# Side-chain changes in a minibinder for an HPr domain-containing protein

The target is a bacterial HPr domain-containing protein.

Target sequence: MTSKEFVIINPTGFHTRPIRALVDTATDDYPDCEVKIIKGDRSINGKSLIHMLTLGVKYQDKITVEVTGAREVEALDRLGAYLEAIYKE

Starting binder sequence: NEEEEYLRSGEGEKVVRILAQLHNSAAPSRDKEDAEVVGLVIKQWYIAARKLGMLSPAAVRLHKKQIKLYKELGQYREARELEEAMAQ

Predicted starting complex, target first:
Amino acid sequence: MTSKEFVIINPTGFHTRPIRALVDTATDDYPDCEVKIIKGDRSINGKSLIHMLTLGVKYQDKITVEVTGAREVEALDRLGAYLEAIYKE
Amino acid sequence: NEEEEYLRSGEGEKVVRILAQLHNSAAPSRDKEDAEVVGLVIKQWYIAARKLGMLSPAAVRLHKKQIKLYKELGQYREARELEEAMAQ
């Protein structure tokens, strides 16, 4: 199990398009890993599009990504990149 | 699945309101990718809600609004998938 906390620096937060990209990557590329997304007291499945969309990730939110599996380090780095990326409005 | 968990926990109305807000944000942008992301979840919600006998009028209206948006954007394959879900 590996985890990292991310502070959301995009002024528009983490929204529909990057959420889909993260979910697709976790689902398609890392079937061997479990992915948890933690915001405050909520912990959700990072492979669940509906949970990710309903989480409501805003500018300056602190989001923890927790990955468990054979490729957990690689997966954490790649999934974290979606959270750190700067998106155009 | 996660949609069924929301329905069984009694959170269905809240989820439909969130999905409607996402639909309303995607419609003015005319962005096909945003519409597709929202449309995938709206479709999965409809299927799950119908399966459990918990399909609300608000969810049906939202599903139809998403079909209309897809057609306006020229996304006819996506619109057909939603129409097929209703025909089940």

All structures and binding outcomes described here come from computation, and none has been measured.

## The hydrophobic patch around target Ile50 and its borders

The first mutant changes binder valine 41 to phenylalanine. Predicted binding is reduced relative to the starting design, which serves as the reference until a mutant improves on it. Val41, in helix 3, nestles against target Leu49, Ile50 and Leu53, whereas the Phe41 mutant cannot be placed reliably on the target. Both side chains are hydrophobic, so the likely problem is a ring too large for the space.

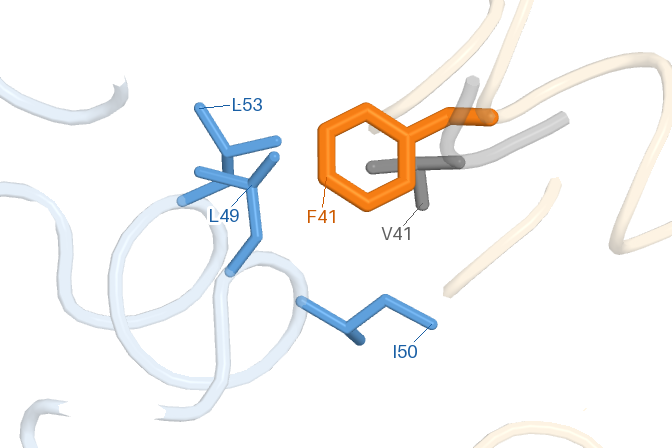
Binder valine 41 to phenylalanine, with the old side chain in gray, the new one in orange, and target Leu49, Ile50 and Leu53 in blue. In every panel, a dashed line is a polar contact in that particular model; the text goes by what most predictions agree on, which may be fewer bonds.

Changing binder valine 15 to tyrosine together with aspartate 31 to tryptophan is expected to reduce affinity. In the reference, Val15 in helix 2 touches target Ile50, and the loop residue Asp31 forms a salt bridge with target Arg17. The mutant has no dependable bound structure. Crowding near Ile50 or loss of the charge pair could be responsible, but the two mutations cannot be judged separately.

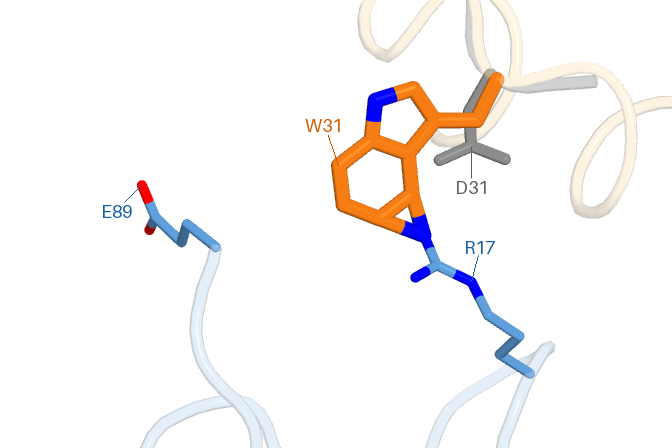
Binder aspartate 31 to tryptophan, shown with target Arg17 and Glu89.

With binder valine 37 changed to leucine, predicted binding is reduced. Val37 projects from helix 3 toward target Thr16, Arg20 and Leu49; where Leu37 would lie is uncertain. Leucine is larger and branches one carbon farther from the backbone, so its shape may suit this site poorly even though it keeps the nonpolar character.

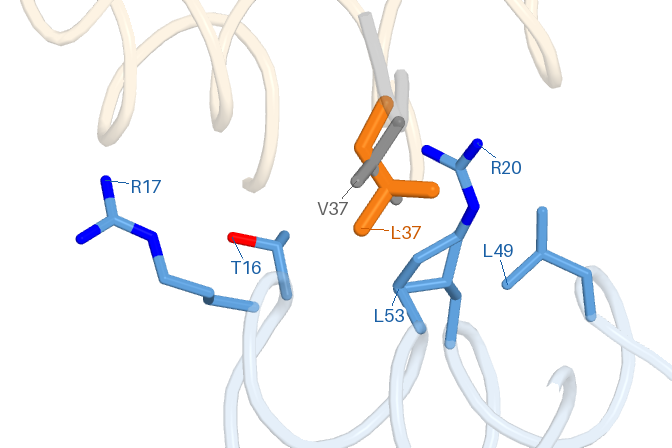
Binder valine 37 to leucine, among target Thr16, Arg17, Arg20, Leu49 and Leu53.

The next mutant combines binder tyrosine 6 to asparagine with tryptophan 45 to tyrosine, and is expected to reduce affinity. Tyr6, in helix 1, rests against target Ile50 and His51 and hydrogen-bonds to Thr54, while Trp45 reaches Ile50 from helix 3. No trustworthy arrangement emerges for the mutant. Both mutations shrink the nonpolar surface available to cover Ile50, a plausible cause that this pair cannot pin on either one.

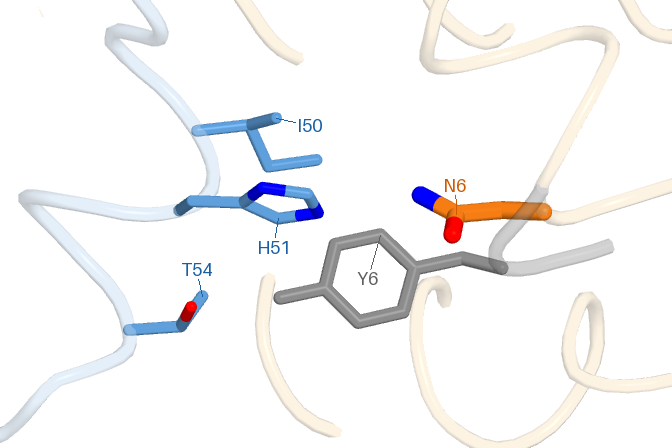
Binder tyrosine 6 to asparagine, beside target Ile50, His51 and Thr54.

## Around target Thr16 and along binder helix 1

When binder aspartate 34 is changed to serine, predicted binding is improved. Asp34, in helix 3, makes a hydrogen bond to target Thr16 and a salt bridge with Arg17; Ser34 keeps only the hydrogen bond. The contacts alone do not explain the gain. One possibility is that, with binder Asp31 and Glu33 already near Arg17, another carboxylate costs more in repulsion and lost hydration than it returns. This mutant becomes the reference.

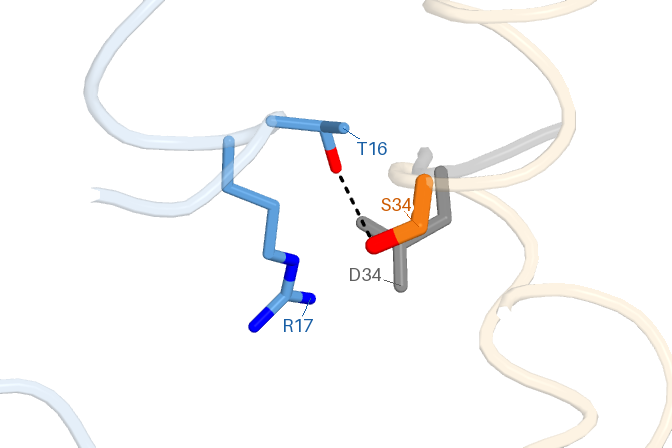
Binder aspartate 34 to serine, next to target Thr16 and Arg17.

Mutating binder glutamate 2 to leucine is expected to reduce affinity sharply. In the reference, Glu2 in helix 1 lies against target Ser48 and His51, but with leucine the binding mode is unresolved. Both target side chains can form hydrogen bonds, which suggests that a purely hydrocarbon neighbor is a poor match for them.

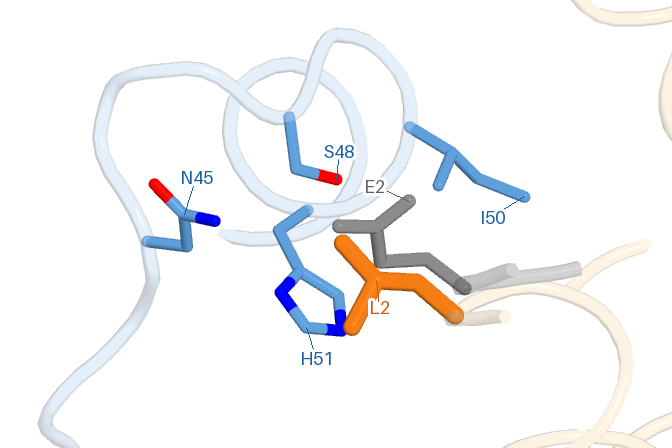
Binder glutamate 2 to leucine, shown with target Asn45, Ser48, Ile50 and His51.

Binder valine 37 to asparagine gives reduced predicted binding. In the Ser34 reference, Val37 touches target Thr16, Arg20, Leu49 and Leu53, while the Asn37 mutant finds no convincing position on the target. Asparagine is close to valine in size, so polarity is a likely cause: an amide beside two leucines would shed water with few hydrogen bonds to compensate.

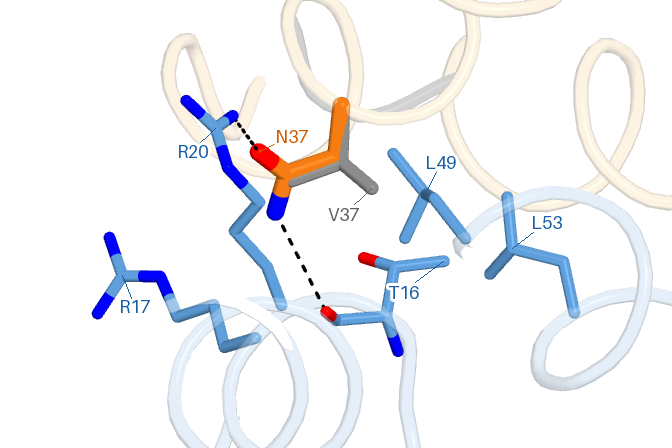
Binder valine 37 to asparagine, among target Thr16, Arg17, Arg20, Leu49 and Leu53.

For binder glutamate 3 to tryptophan, predicted binding is greatly reduced. Glu3, in helix 1, leans on target Ile50, and the mutant complex is too uncertain to show what Trp3 does. A hydrophobic neighbor does not guarantee room for an indole ring. The added bulk, the lost negative charge or both may be to blame.

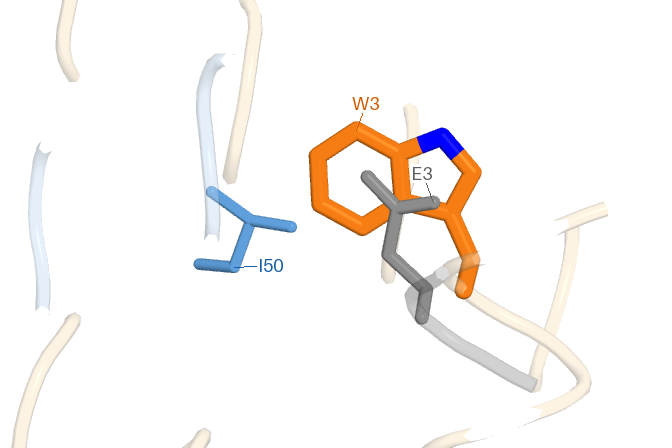
Binder glutamate 3 to tryptophan, beside target Ile50.

## The margins of the interface

Changing binder glutamate 33 to glycine leaves predicted binding essentially unchanged. Glu33, in helix 3, lies along target Arg17, which Gly33 only grazes. Since a whole side chain can go with so little effect, this contact probably contributes little. The reference keeps Glu33.

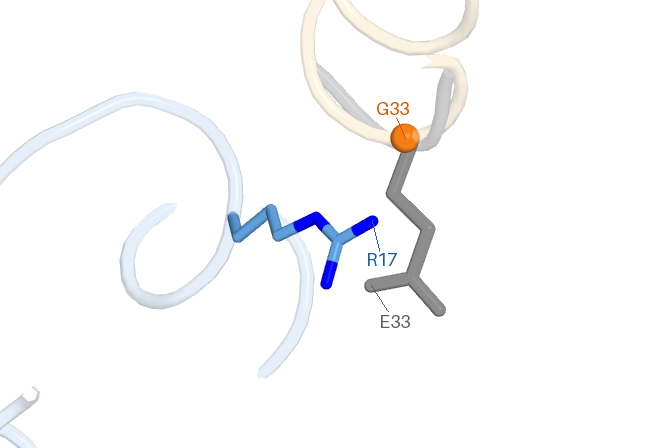
Binder glutamate 33 to glycine, next to target Arg17.

With binder asparagine 1 changed to serine, predicted binding is about the same. Neither residue makes lasting contact with the target from this loop at the start of the chain, which is consistent with a neutral exchange of small polar side chains. Asn1 stays.

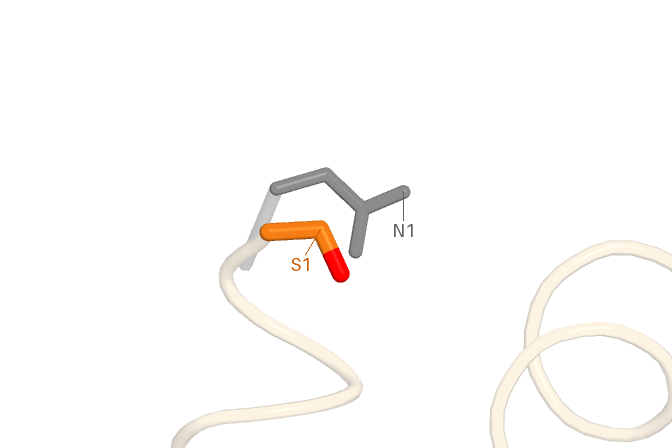
Binder asparagine 1 to serine, with no target residue near enough to be drawn.

## The binder helices facing target Ile50 and Arg17

Binder tyrosine 6 to asparagine, now made alone, is expected to reduce affinity greatly. Tyr6 covers target Ile50 and His51 and hydrogen-bonds to Thr54, whereas the Asn6 mutant has no well-defined bound position. This shows that the mutation is harmful in the Ser34 reference without any change at binder Trp45. Asparagine is probably too short and too polar to cover the same surface.

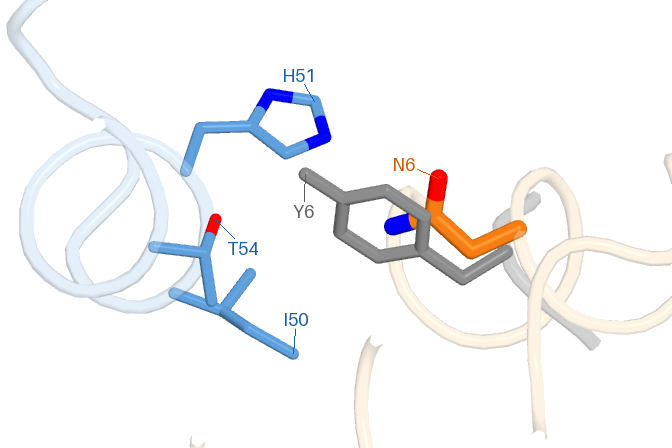
Binder tyrosine 6 to asparagine, shown with target Ile50, His51 and Thr54.

Binder lysine 14 to arginine, paired with valine 37 to isoleucine, is expected to enhance affinity. Lys14, in helix 2, has no stable target contact, and Arg14 comes near target Arg42, a pairing of like charges with no obvious benefit. Ile37 retains valine's contacts with target Thr16, Arg20 and Leu49, gains Arg17 and loses Leu53.

Unlike leucine, isoleucine adds a carbon while keeping valine's branch next to the backbone, which may explain why it is accommodated. Neither mutation is tested alone, however, so the credit belongs to the pair. Both enter the reference.

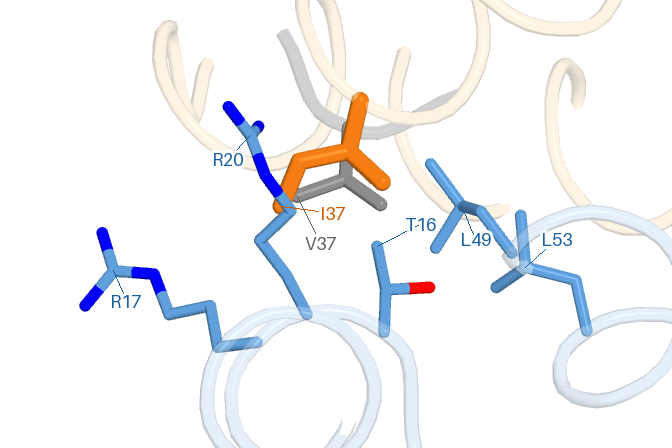
Binder valine 37 to isoleucine, among target Thr16, Arg17, Arg20, Leu49 and Leu53.

When binder glutamate 3 is changed to arginine, predicted binding is reduced. Arg3 meets target Ile50 just as Glu3 does, so the contacts do not account for the difference. Charge reversal may matter, because the target site carries several arginines and an acidic residue tends to stabilize the first turn of a helix. Losing that acid could also contribute to the tryptophan result.

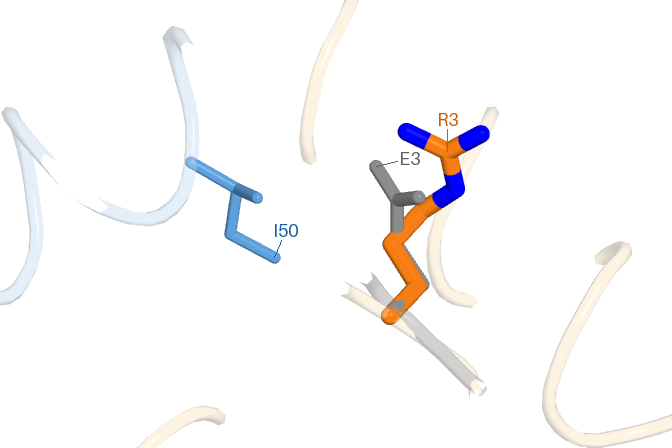
Binder glutamate 3 to arginine, beside target Ile50.

Shortening binder glutamate 2 to aspartate improves predicted binding. Glu2 simply rests against target Ser48 and His51, while Asp2 hydrogen-bonds to Ser48 and still touches His51. The shorter side chain seems to hold the same charge in a better position for the serine hydroxyl, an interaction that leucine cannot offer. Asp2 is carried forward.

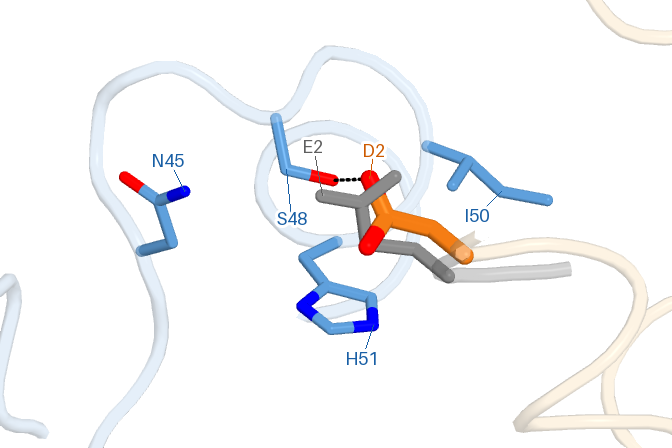
Binder glutamate 2 to aspartate, shown with target Asn45, Ser48, Ile50 and His51.

Returning binder serine 34 to aspartate is expected to reduce affinity. In the current reference, Ser34 makes only glancing contact with target Thr16 and Arg17, and Asp34 restores a salt bridge to Arg17. Serine is thus preferred in two backgrounds, even without its hydrogen bond. This points to a cost of placing aspartate here, and Ser34 is retained.

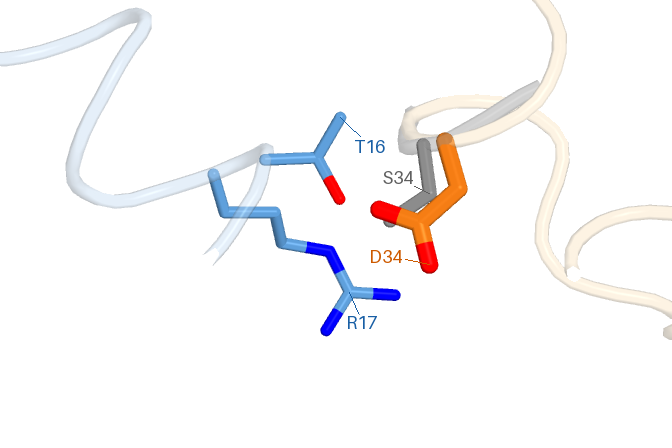
Binder serine 34 to aspartate, next to target Thr16 and Arg17.

With binder tyrosine 6 changed to methionine, predicted binding is improved. Met6 keeps the contacts with target Ile50 and His51 but gives up the hydrogen bond to Thr54, while binder Arg14 gains a hydrogen bond to the Thr54 backbone. Together with the asparagine result, this suggests that position 6 mainly supplies nonpolar cover, which a flexible methionine can provide. The new Arg14 bond may also help. Met6 joins the reference.

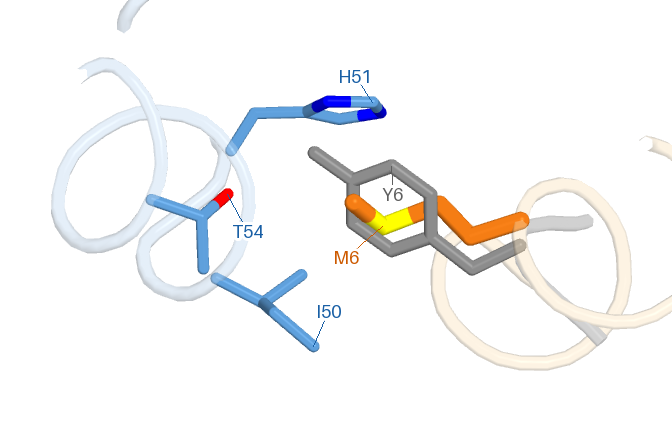
Binder tyrosine 6 to methionine, beside target Ile50, His51 and Thr54.

## The interface as a whole

The best design of the series carries glutamate 2 to aspartate, tyrosine 6 to methionine, lysine 14 to arginine, aspartate 34 to serine and valine 37 to isoleucine. Its predicted binding is greatly improved over the starting design, and its interface is modelled with confidence.

Final binder sequence: NDEEEMLRSGEGERVVRILAQLHNSAAPSRDKESAEIVGLVIKQWYIAARKLGMLSPAAVRLHKKQIKLYKELGQYREARELEEAMAQ

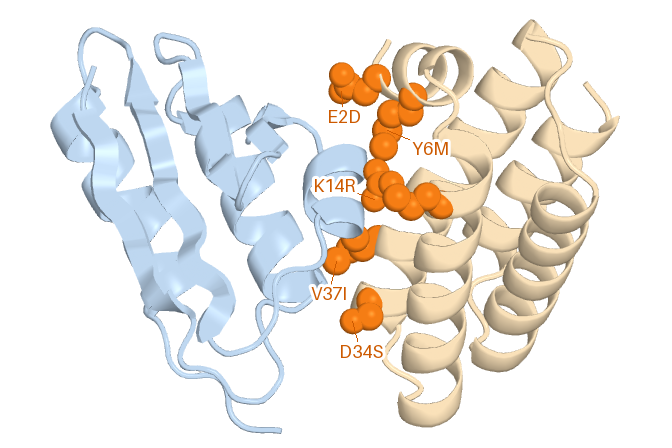
The final complex, with the target in pale blue, the binder in pale orange and the side chains that differ from the start as orange spheres.

The predictions favor closely fitted nonpolar cover over target Leu49, Ile50, Leu53 and Thr54, supplied by binder Met6, Val15, Ile18, Leu22, Ile37, Val41 and Trp45. Position 6 does best with a long hydrophobic side chain, position 37 with one branched next to the backbone, and position 41 with compact valine in preference to phenylalanine.

Around this core, they favor acidic residues at the start of binder helix 1, with Asp2 facing target Ser48 and Glu3 alongside, and a small neutral residue at position 34. Binder Asp31 and Glu33 pair with target Arg17, and binder Glu11 with target Arg42, although Glu33 appears dispensable and the other two are not tested individually.

The changes to avoid, by these predictions, are leucine at binder position 2, tryptophan or arginine at 3, asparagine at 6 or 37, leucine at 37, phenylalanine at 41, and large aromatics at 15 and 31 together. Aspartate at 34 is also disfavored, despite the extra salt bridge it makes.